The target, a ubiquitin-like protein from Clupeocephala fish, has this sequence: MTSQRDLDTVNLRLILVSGKTQDFTFSPNDSATDIARHVFENWPAGWEEESVSSPSILRLIFQGRFLHGNVTLGALKLPPGRTTVMHLVARETLPEPNSHGQRNREKTTESSCCLLL

The starting binder is a nanobody, numbered sequentially along its chain rather than by an antibody scheme: QVQLQESGGGLVQAGGSLRLSCAASGTGDSILIAGWYRQAPGKEREFVAAILGSSSTNYADSVKGRFTISRDNAKNTVYLQMNSLKPEDTAVYYCAVLIFDRSDGDVRIYWGQGTQVTVSS

Backbone model:
Amino acid sequence: MTSQRDLDTVNLRLILVSGKTQDFTFSPNDSATDIARHVFENWPAGWEEESVSSPSILRLIFQGRFLHGNVTLGALKLPPGRTTVMHLVARETLPEPNSHGQRNREKTTESSCCLLL
Amino acid sequence: QVQLQESGGGLVQAGGSLRLSCAASGTGDSILIAGWYRQAPGKEREFVAAILGSSSTNYADSVKGRFTISRDNAKNTVYLQMNSLKPEDTAVYYCAVLIFDRSDGDVRIYWGQGTQVTVSS
């Protein structure tokens, strides 16, 4: 029988300000912080112009609101088996559509938390 | 101060059309994403449509083919054309925008106060 494990995954479609999209699969236990870290570490092909220097810059928008970093997907009452759309945005997002994404060429002689180019 | 003013809601018979407008003022910075959300009584707020950059659009499955989001940059206004309306489209519709605020380097979301759409059978 199809197990509940097949329904224990959450399909997200993440949409960038540029309009690029990528589907990801997560666990209901993944928090917004976990999702940002995963996407940062597994940055999709084709998103090179939107690269960021740290996962802490990334924020998720669900139903028009930012998700707090500790909110898990399981807390959101998502319909099982359906792809959920969220926006993935950066604190340093530059004007679109002709802007190249910030390249990861920032020098870090000052605080690493200052990621402006 | 950023403000959003929705208009164009109202009562319409099933099968009819409405066009919602969202006039933005006080933005100072470029709008990165503009979108429409809706909330029916007793339900969670849900995504309807978004326009990203100059022309990329995304729609909830329930409205694809019936609703069209567009943007007039000269008027700083976002539109939602709603065709083939159904009673289940009855909700308060909210405009929301994501803005990059250069003064502190952060992104912020602003919401309108909502406009009622009621679709009678």

The site is a largely hydrophobic face of the target, formed by the strand residues Ile15, Ile61, His87 and Val89, with Val17 and the Gln63 to Phe66 loop alongside and several arginines around it. The binder meets it with all three CDR loops and with framework residues Tyr37, Arg45 and Trp111. All structures and binding outcomes here are computed, not measured.

In terms of predicted binding, the first mutant, L52M, is an improvement over the starting design. In CDR2, Leu52 rests on the target's Ile15 and Val17; methionine keeps both and also reaches Gly19. Its longer, flexible chain probably covers more of this nonpolar patch, and the mutant becomes the best design so far.

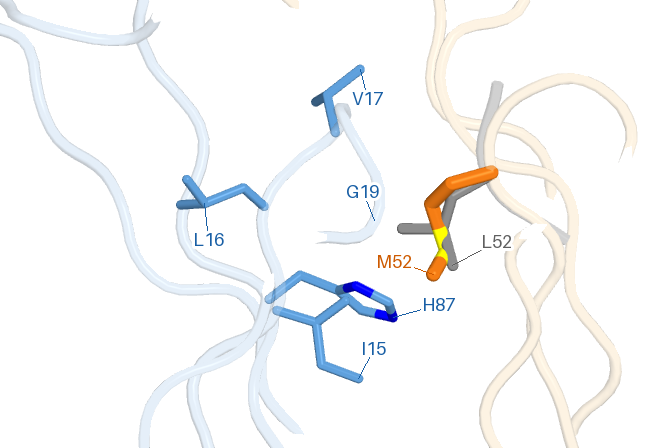
L52M beside target Ile15, Val17 and Gly19, with the old side chain gray, the new one orange and the target's residues blue. The close-ups each come from a single predicted structure, whose polar contacts are dashed; the text follows the consensus of the predictions, so the two can differ.

For N58H, also in CDR2, the predicted result is a loss relative to the best design so far. Histidine retains the asparagine's contact with target Ile15 and adds packing and a hydrogen bond to the backbone of Gly19. These extra contacts do not explain the loss, and Asn58 stays.

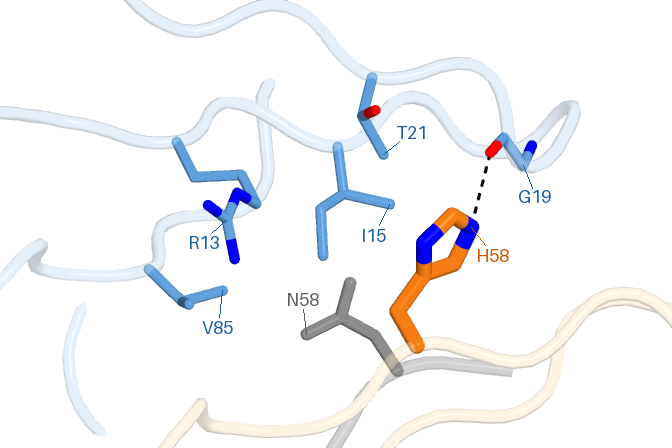
N58H with target Arg13, Ile15 and Gly19.

Together, L32Y and R102K are predicted to hurt binding badly. Leu32 in CDR1 lies against target Val17, while Arg102 in CDR3 has no consistent partner. The mutant cannot be placed on the target with confidence, so it has no contacts to interpret. Tyrosine may be too bulky here, but the two replacements cannot be separated.

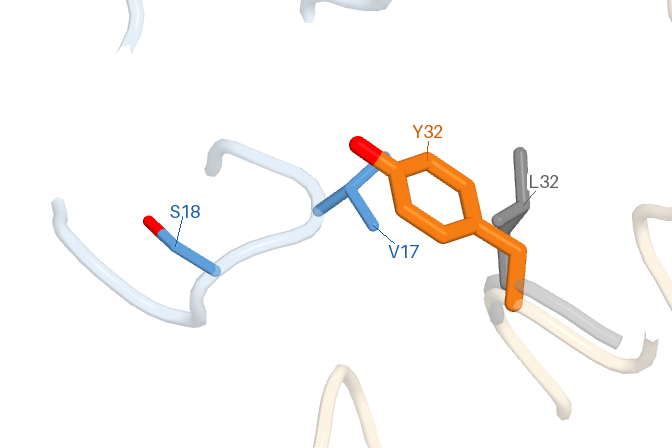
L32Y near target Val17 and Ser18, with the mutant overlaid on the earlier pose.

The binder is next changed by A50Y, and a large predicted impairment follows. Ala50 in CDR2 only grazes target His87, and with tyrosine no reliable complex emerges. A light contact need not mean spare room: the ring probably does not fit.

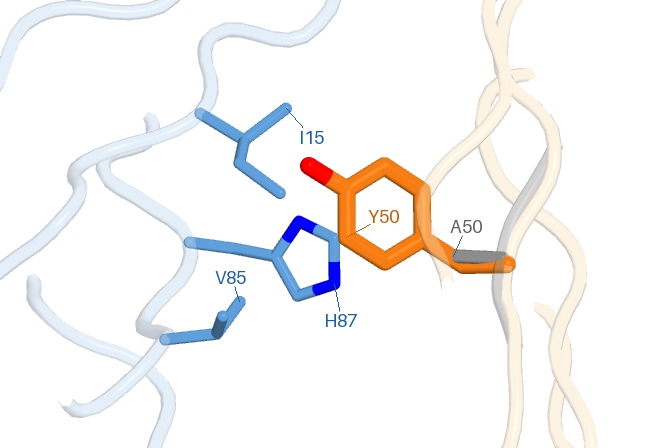
A50Y overlaid on the earlier pose, with target Ile15, Val85 and His87.

L98I with F100L is neither a gain nor a loss in predicted binding. In CDR3, Ile98 keeps the leucine's contact with target Ile61 and adds His87, while Leu100 settles against Glu92, which phenylalanine only brushed. Binder Gly105 also gains a backbone hydrogen bond with Glu92, and binder Val107 touches target Val89. These conservative replacements appear tolerated, but neither is carried forward.

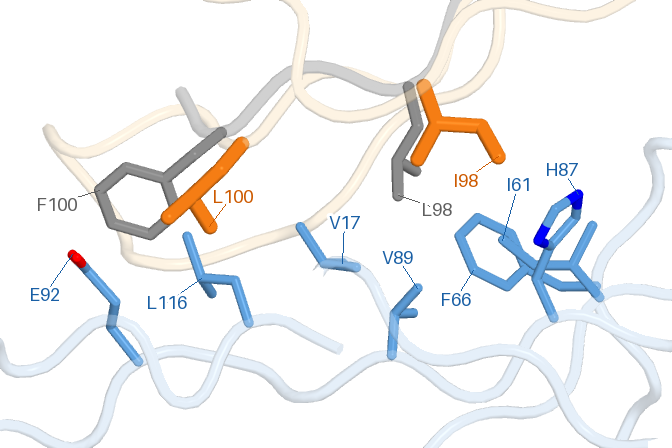
L98I and F100L with target Ile61, His87, Val89 and Glu92.

For S56N with I109P, the prediction is a heavy loss. Ser56 in CDR2 skims target Ser18 and Gly19, whereas Ile109 in CDR3 sits against Ile61, Gly64, Arg65 and Phe66. The mutant has no dependable binding geometry. Proline could disturb both that packing and the CDR3 backbone, though Asn56 may contribute.

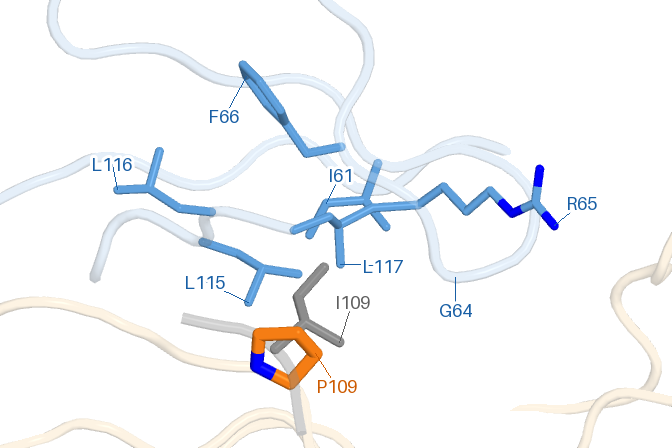
I109P with target Ile61, Gly64, Arg65 and Phe66.

The L32S and D106S pair hurts predicted binding. Ser32 hardly reaches target Val17, and Ser106 in CDR3 gives up the aspartate's salt bridges to target Arg59 and Arg91 without finding another steady partner. The binder also shifts. Lost hydrophobic packing, lost charge pairing or both could be responsible.

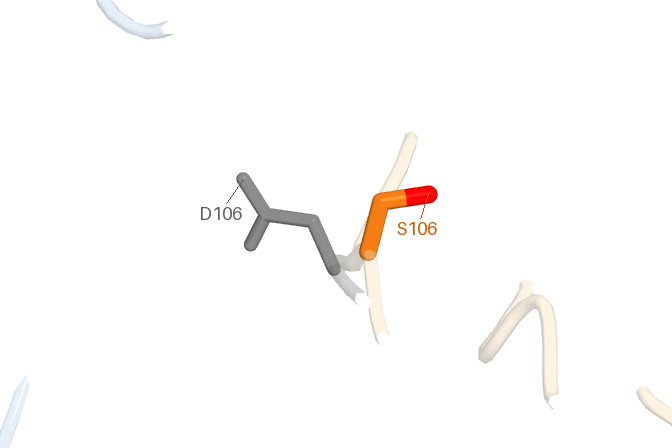
D106S, with the old binder overlaid on the new pose and no target residue near enough to draw.

With M52A and V107D, what follows is a predicted impairment. Ala52 holds on to target Val17 but no longer reaches Ile15 or Gly19. In CDR3, Val107 lies against target Arg59 and Phe66; aspartate keeps the Phe66 contact and forms a salt bridge with Arg59. Any benefit from that bridge seems outweighed, perhaps by the reduced packing at 52 or the cost of a charge beside an aromatic ring.

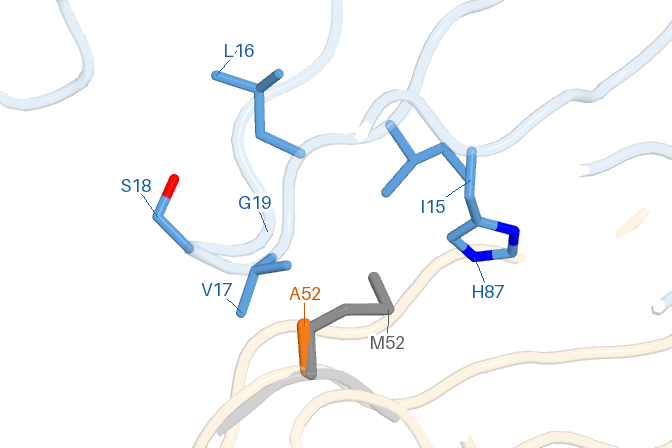
M52A with target Ile15, Val17 and Gly19.

In predicted binding, A50Q with F100Y is a long step backward. The original residues only brush the target, Ala50 at His87 and Phe100 at Glu92, yet the mutant yields no trustworthy complex. Crowding at position 50 would agree with A50Y, although the added hydroxyl at 100 cannot be ruled out.

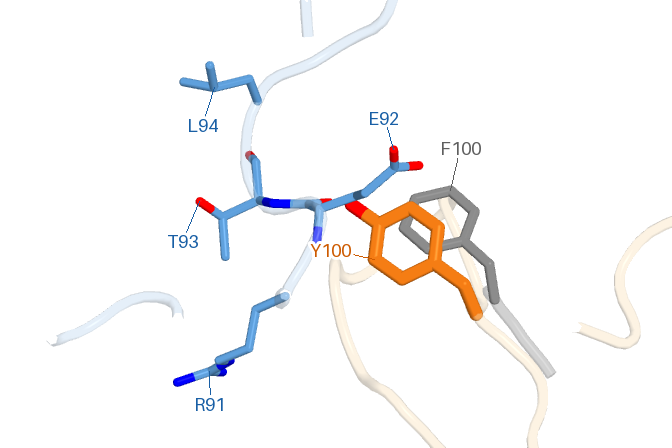
F100Y overlaid on the earlier pose, near target Arg91, Glu92 and Thr93.

The predicted result for L32P with G105T is a large loss. Leu32 covers target Val17, and Gly105 in CDR3 lightly touches Glu92 and Thr93; after the replacements, the binder's position is uncertain. Proline and threonine both restrict the backbone more than the residues they replace, so either loop might be distorted.

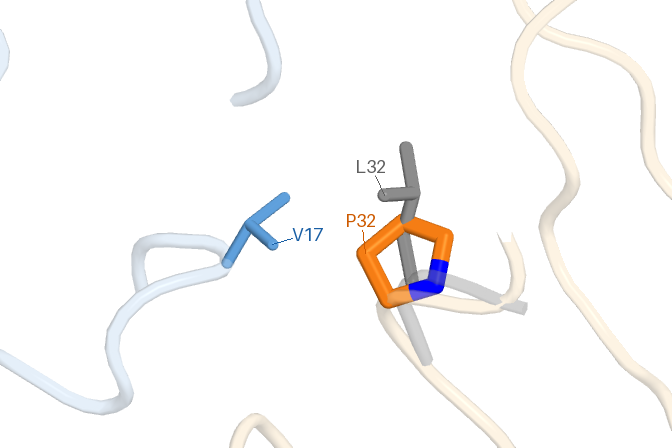
L32P overlaid on the earlier pose, beside target Val17.

Combining I33L and D106V is expected to hurt binding severely. Ile33 in CDR1 contacts target Val17 and His87, and Asp106 pairs with target Arg59 and Arg91. No confident arrangement is found for the mutant. Valine cannot form those salt bridges, and leucine branches differently from isoleucine, so either may matter.

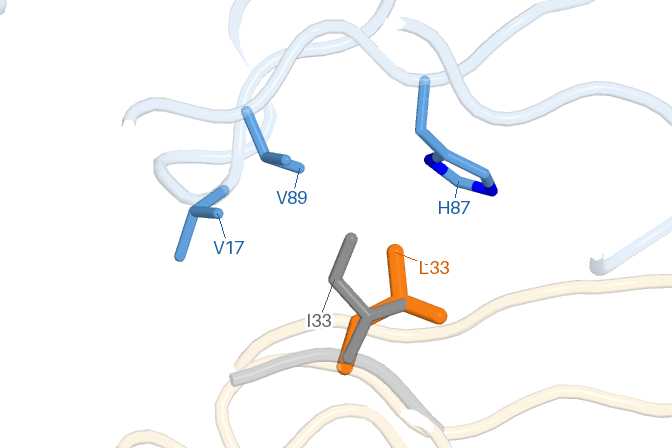
I33L overlaid on the earlier pose, with target Val17, His87 and Val89.

The binder is changed by M52D alone, and predicted binding falls sharply. Of the methionine's target partners, Ile15, Val17 and Gly19, aspartate keeps only Val17, and the binder moves. A short, charged side chain is costly to bury against nonpolar residues. With the leucine and alanine results, this suggests that position 52 needs hydrophobic reach.

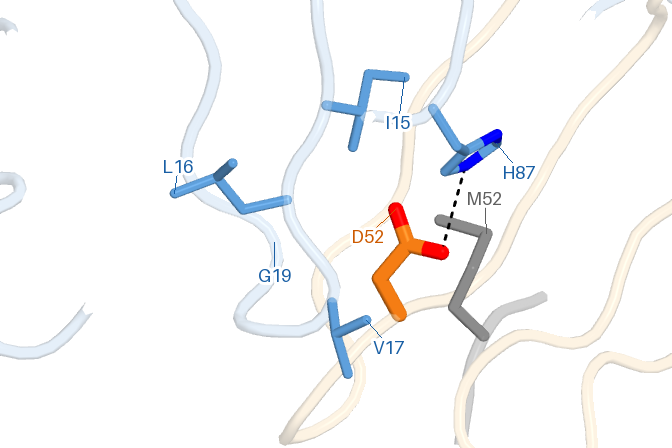
M52D with target Ile15, Val17 and Gly19.

A50P with F100I is a predicted step backward from the best design so far. Pro50 presses on target His87 and Ile100 on Glu92, both previously faint contacts, but binder Met52 loses target Ile15. Proline may reshape the start of CDR2 and displace the methionine, though this pair does not isolate that effect.

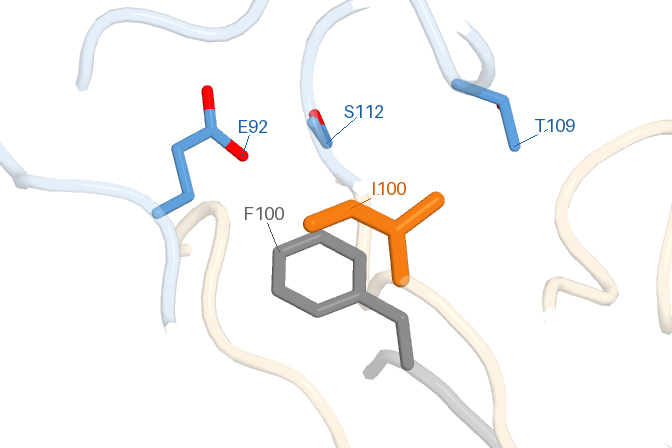
F100I with target Glu92, Thr109 and Ser112.

For I109F, the result is a steep loss in predicted binding. Isoleucine nestles against target Ile61 and the Gly64 to Phe66 stretch, while the phenylalanine mutant cannot be confidently positioned. Both residues are hydrophobic, so the size and shape of the side chain probably matter here.

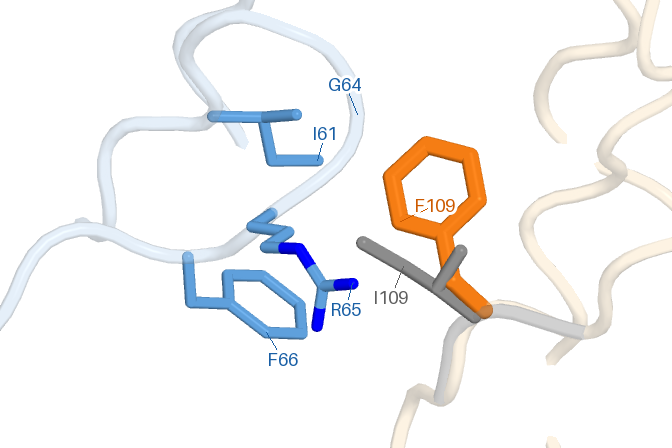
I109F overlaid on the earlier pose, with target Ile61, Gly64, Arg65 and Phe66.

L32I with V107L helps predicted binding. Ile32 touches target Val17 just as leucine did. Position 107 changes partners, from target Arg59 and Phe66 to Val89 and Arg91, while binder Met52 loses target Gly19. The longer leucine plausibly suits Val89 and the nonpolar stem of Arg91, but the gain belongs to the pair. Both replacements enter the best design so far.

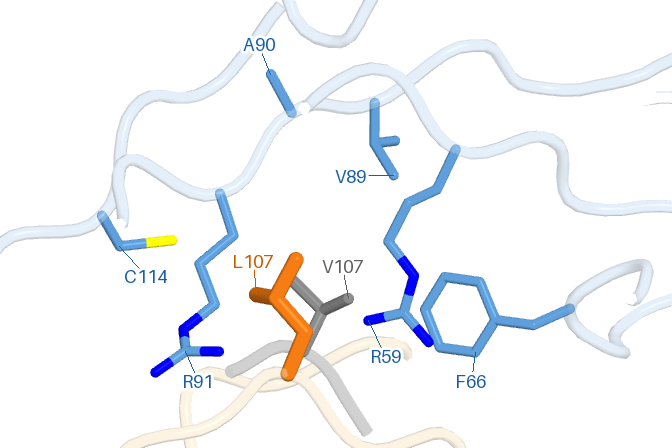
V107L with target Arg59, Phe66, Val89 and Arg91.

The binder is then changed by I32L and G105R, and predicted binding is enhanced. The restored Leu32 still rests on target Val17. Binder Arg105 has no steady target contact, and the glycine's backbone hydrogen bond to target Arg91 disappears. Elsewhere, binder Met52 regains target Gly19, and the backbone of binder Tyr59 gains a hydrogen bond to target Arg13. Binder Ser56 loses its hydrogen bond to the backbone of target Ser18, and binder Leu98 leaves target Phe66. The edited residues' contacts do not explain the gain, which may be indirect. This mutant becomes the best design so far.

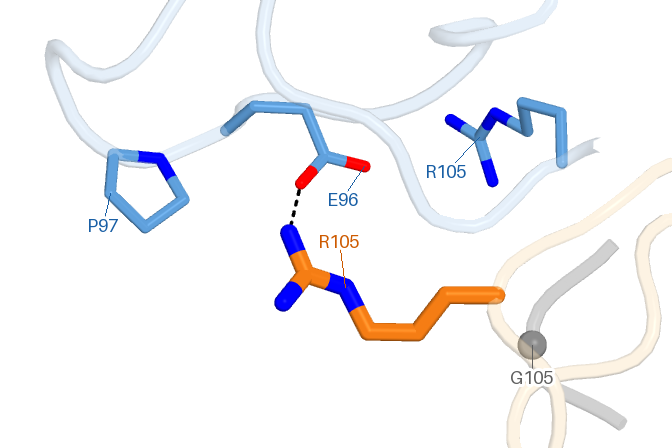
G105R near target Glu96, Pro97 and Arg105, with the old binder overlaid on the new pose.

In terms of predicted binding, N58D is a major step backward. Asn58 now donates or accepts a hydrogen bond with target Arg13 and lies against Ile15. Aspartate keeps Ile15 and makes a salt bridge with Arg13, but the binder shifts, and its Leu98 regains target Phe66. The contacts alone do not account for the loss; a charge beside Ile15 may cost more than the bridge returns.

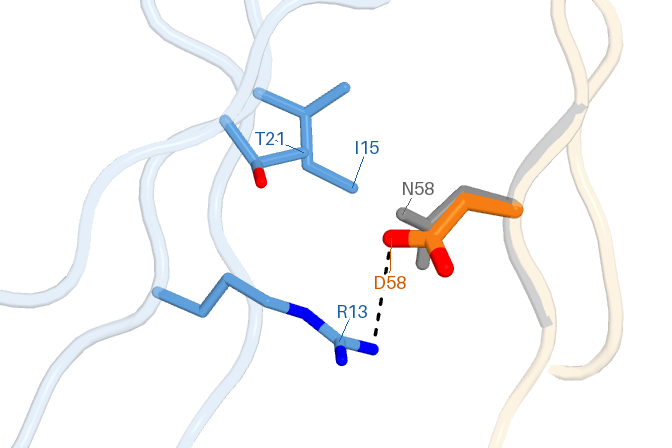
N58D with target Arg13, Ile15 and Thr21, with the old binder overlaid on the new pose.

The best design overall carries L52M, G105R and V107L, with leucine back at position 32. It has a confidently modelled interface and is predicted to bind far better than the starting nanobody: QVQLQESGGGLVQAGGSLRLSCAASGTGDSILIAGWYRQAPGKEREFVAAIMGSSSTNYADSVKGRFTISRDNAKNTVYLQMNSLKPEDTAVYYCAVLIFDRSDRDLRIYWGQGTQVTVSS

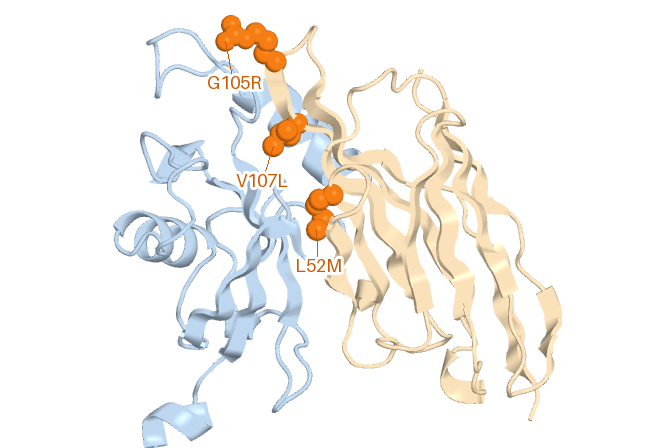
The final complex, with the target pale blue, the binder pale orange and the side chains that differ from the start as orange spheres.

For this target, the predictions favor closely fitted, nonaromatic hydrophobic side chains at the center of the interface. Binder Met52 spans target Ile15, Val17 and Gly19, while binder Leu32 and Ile33 cover Val17, with Ile33 also reaching His87. In CDR3, Leu98 meets target Ile61 and Val89, Leu107 meets Val89 and Arg91, and Ile109 fits against Ile61 and the Gly64 to Phe66 loop. The untested framework residues Tyr37, Arg45 and Trp111 also hold the target around Gln63 and Gly64.

Around that center, the predictions favor a small alanine at binder position 50, a neutral asparagine at 58 facing target Arg13, and probably aspartate at 106, whose partner in the final model is the target's Arg105. They argue against aromatic rings at 50 and 109, a short or charged residue at 52 and, less directly, prolines at the contact positions tried. A new salt bridge is not enough by itself: the mutants that make one from position 58 or 107 are both predicted to bind worse.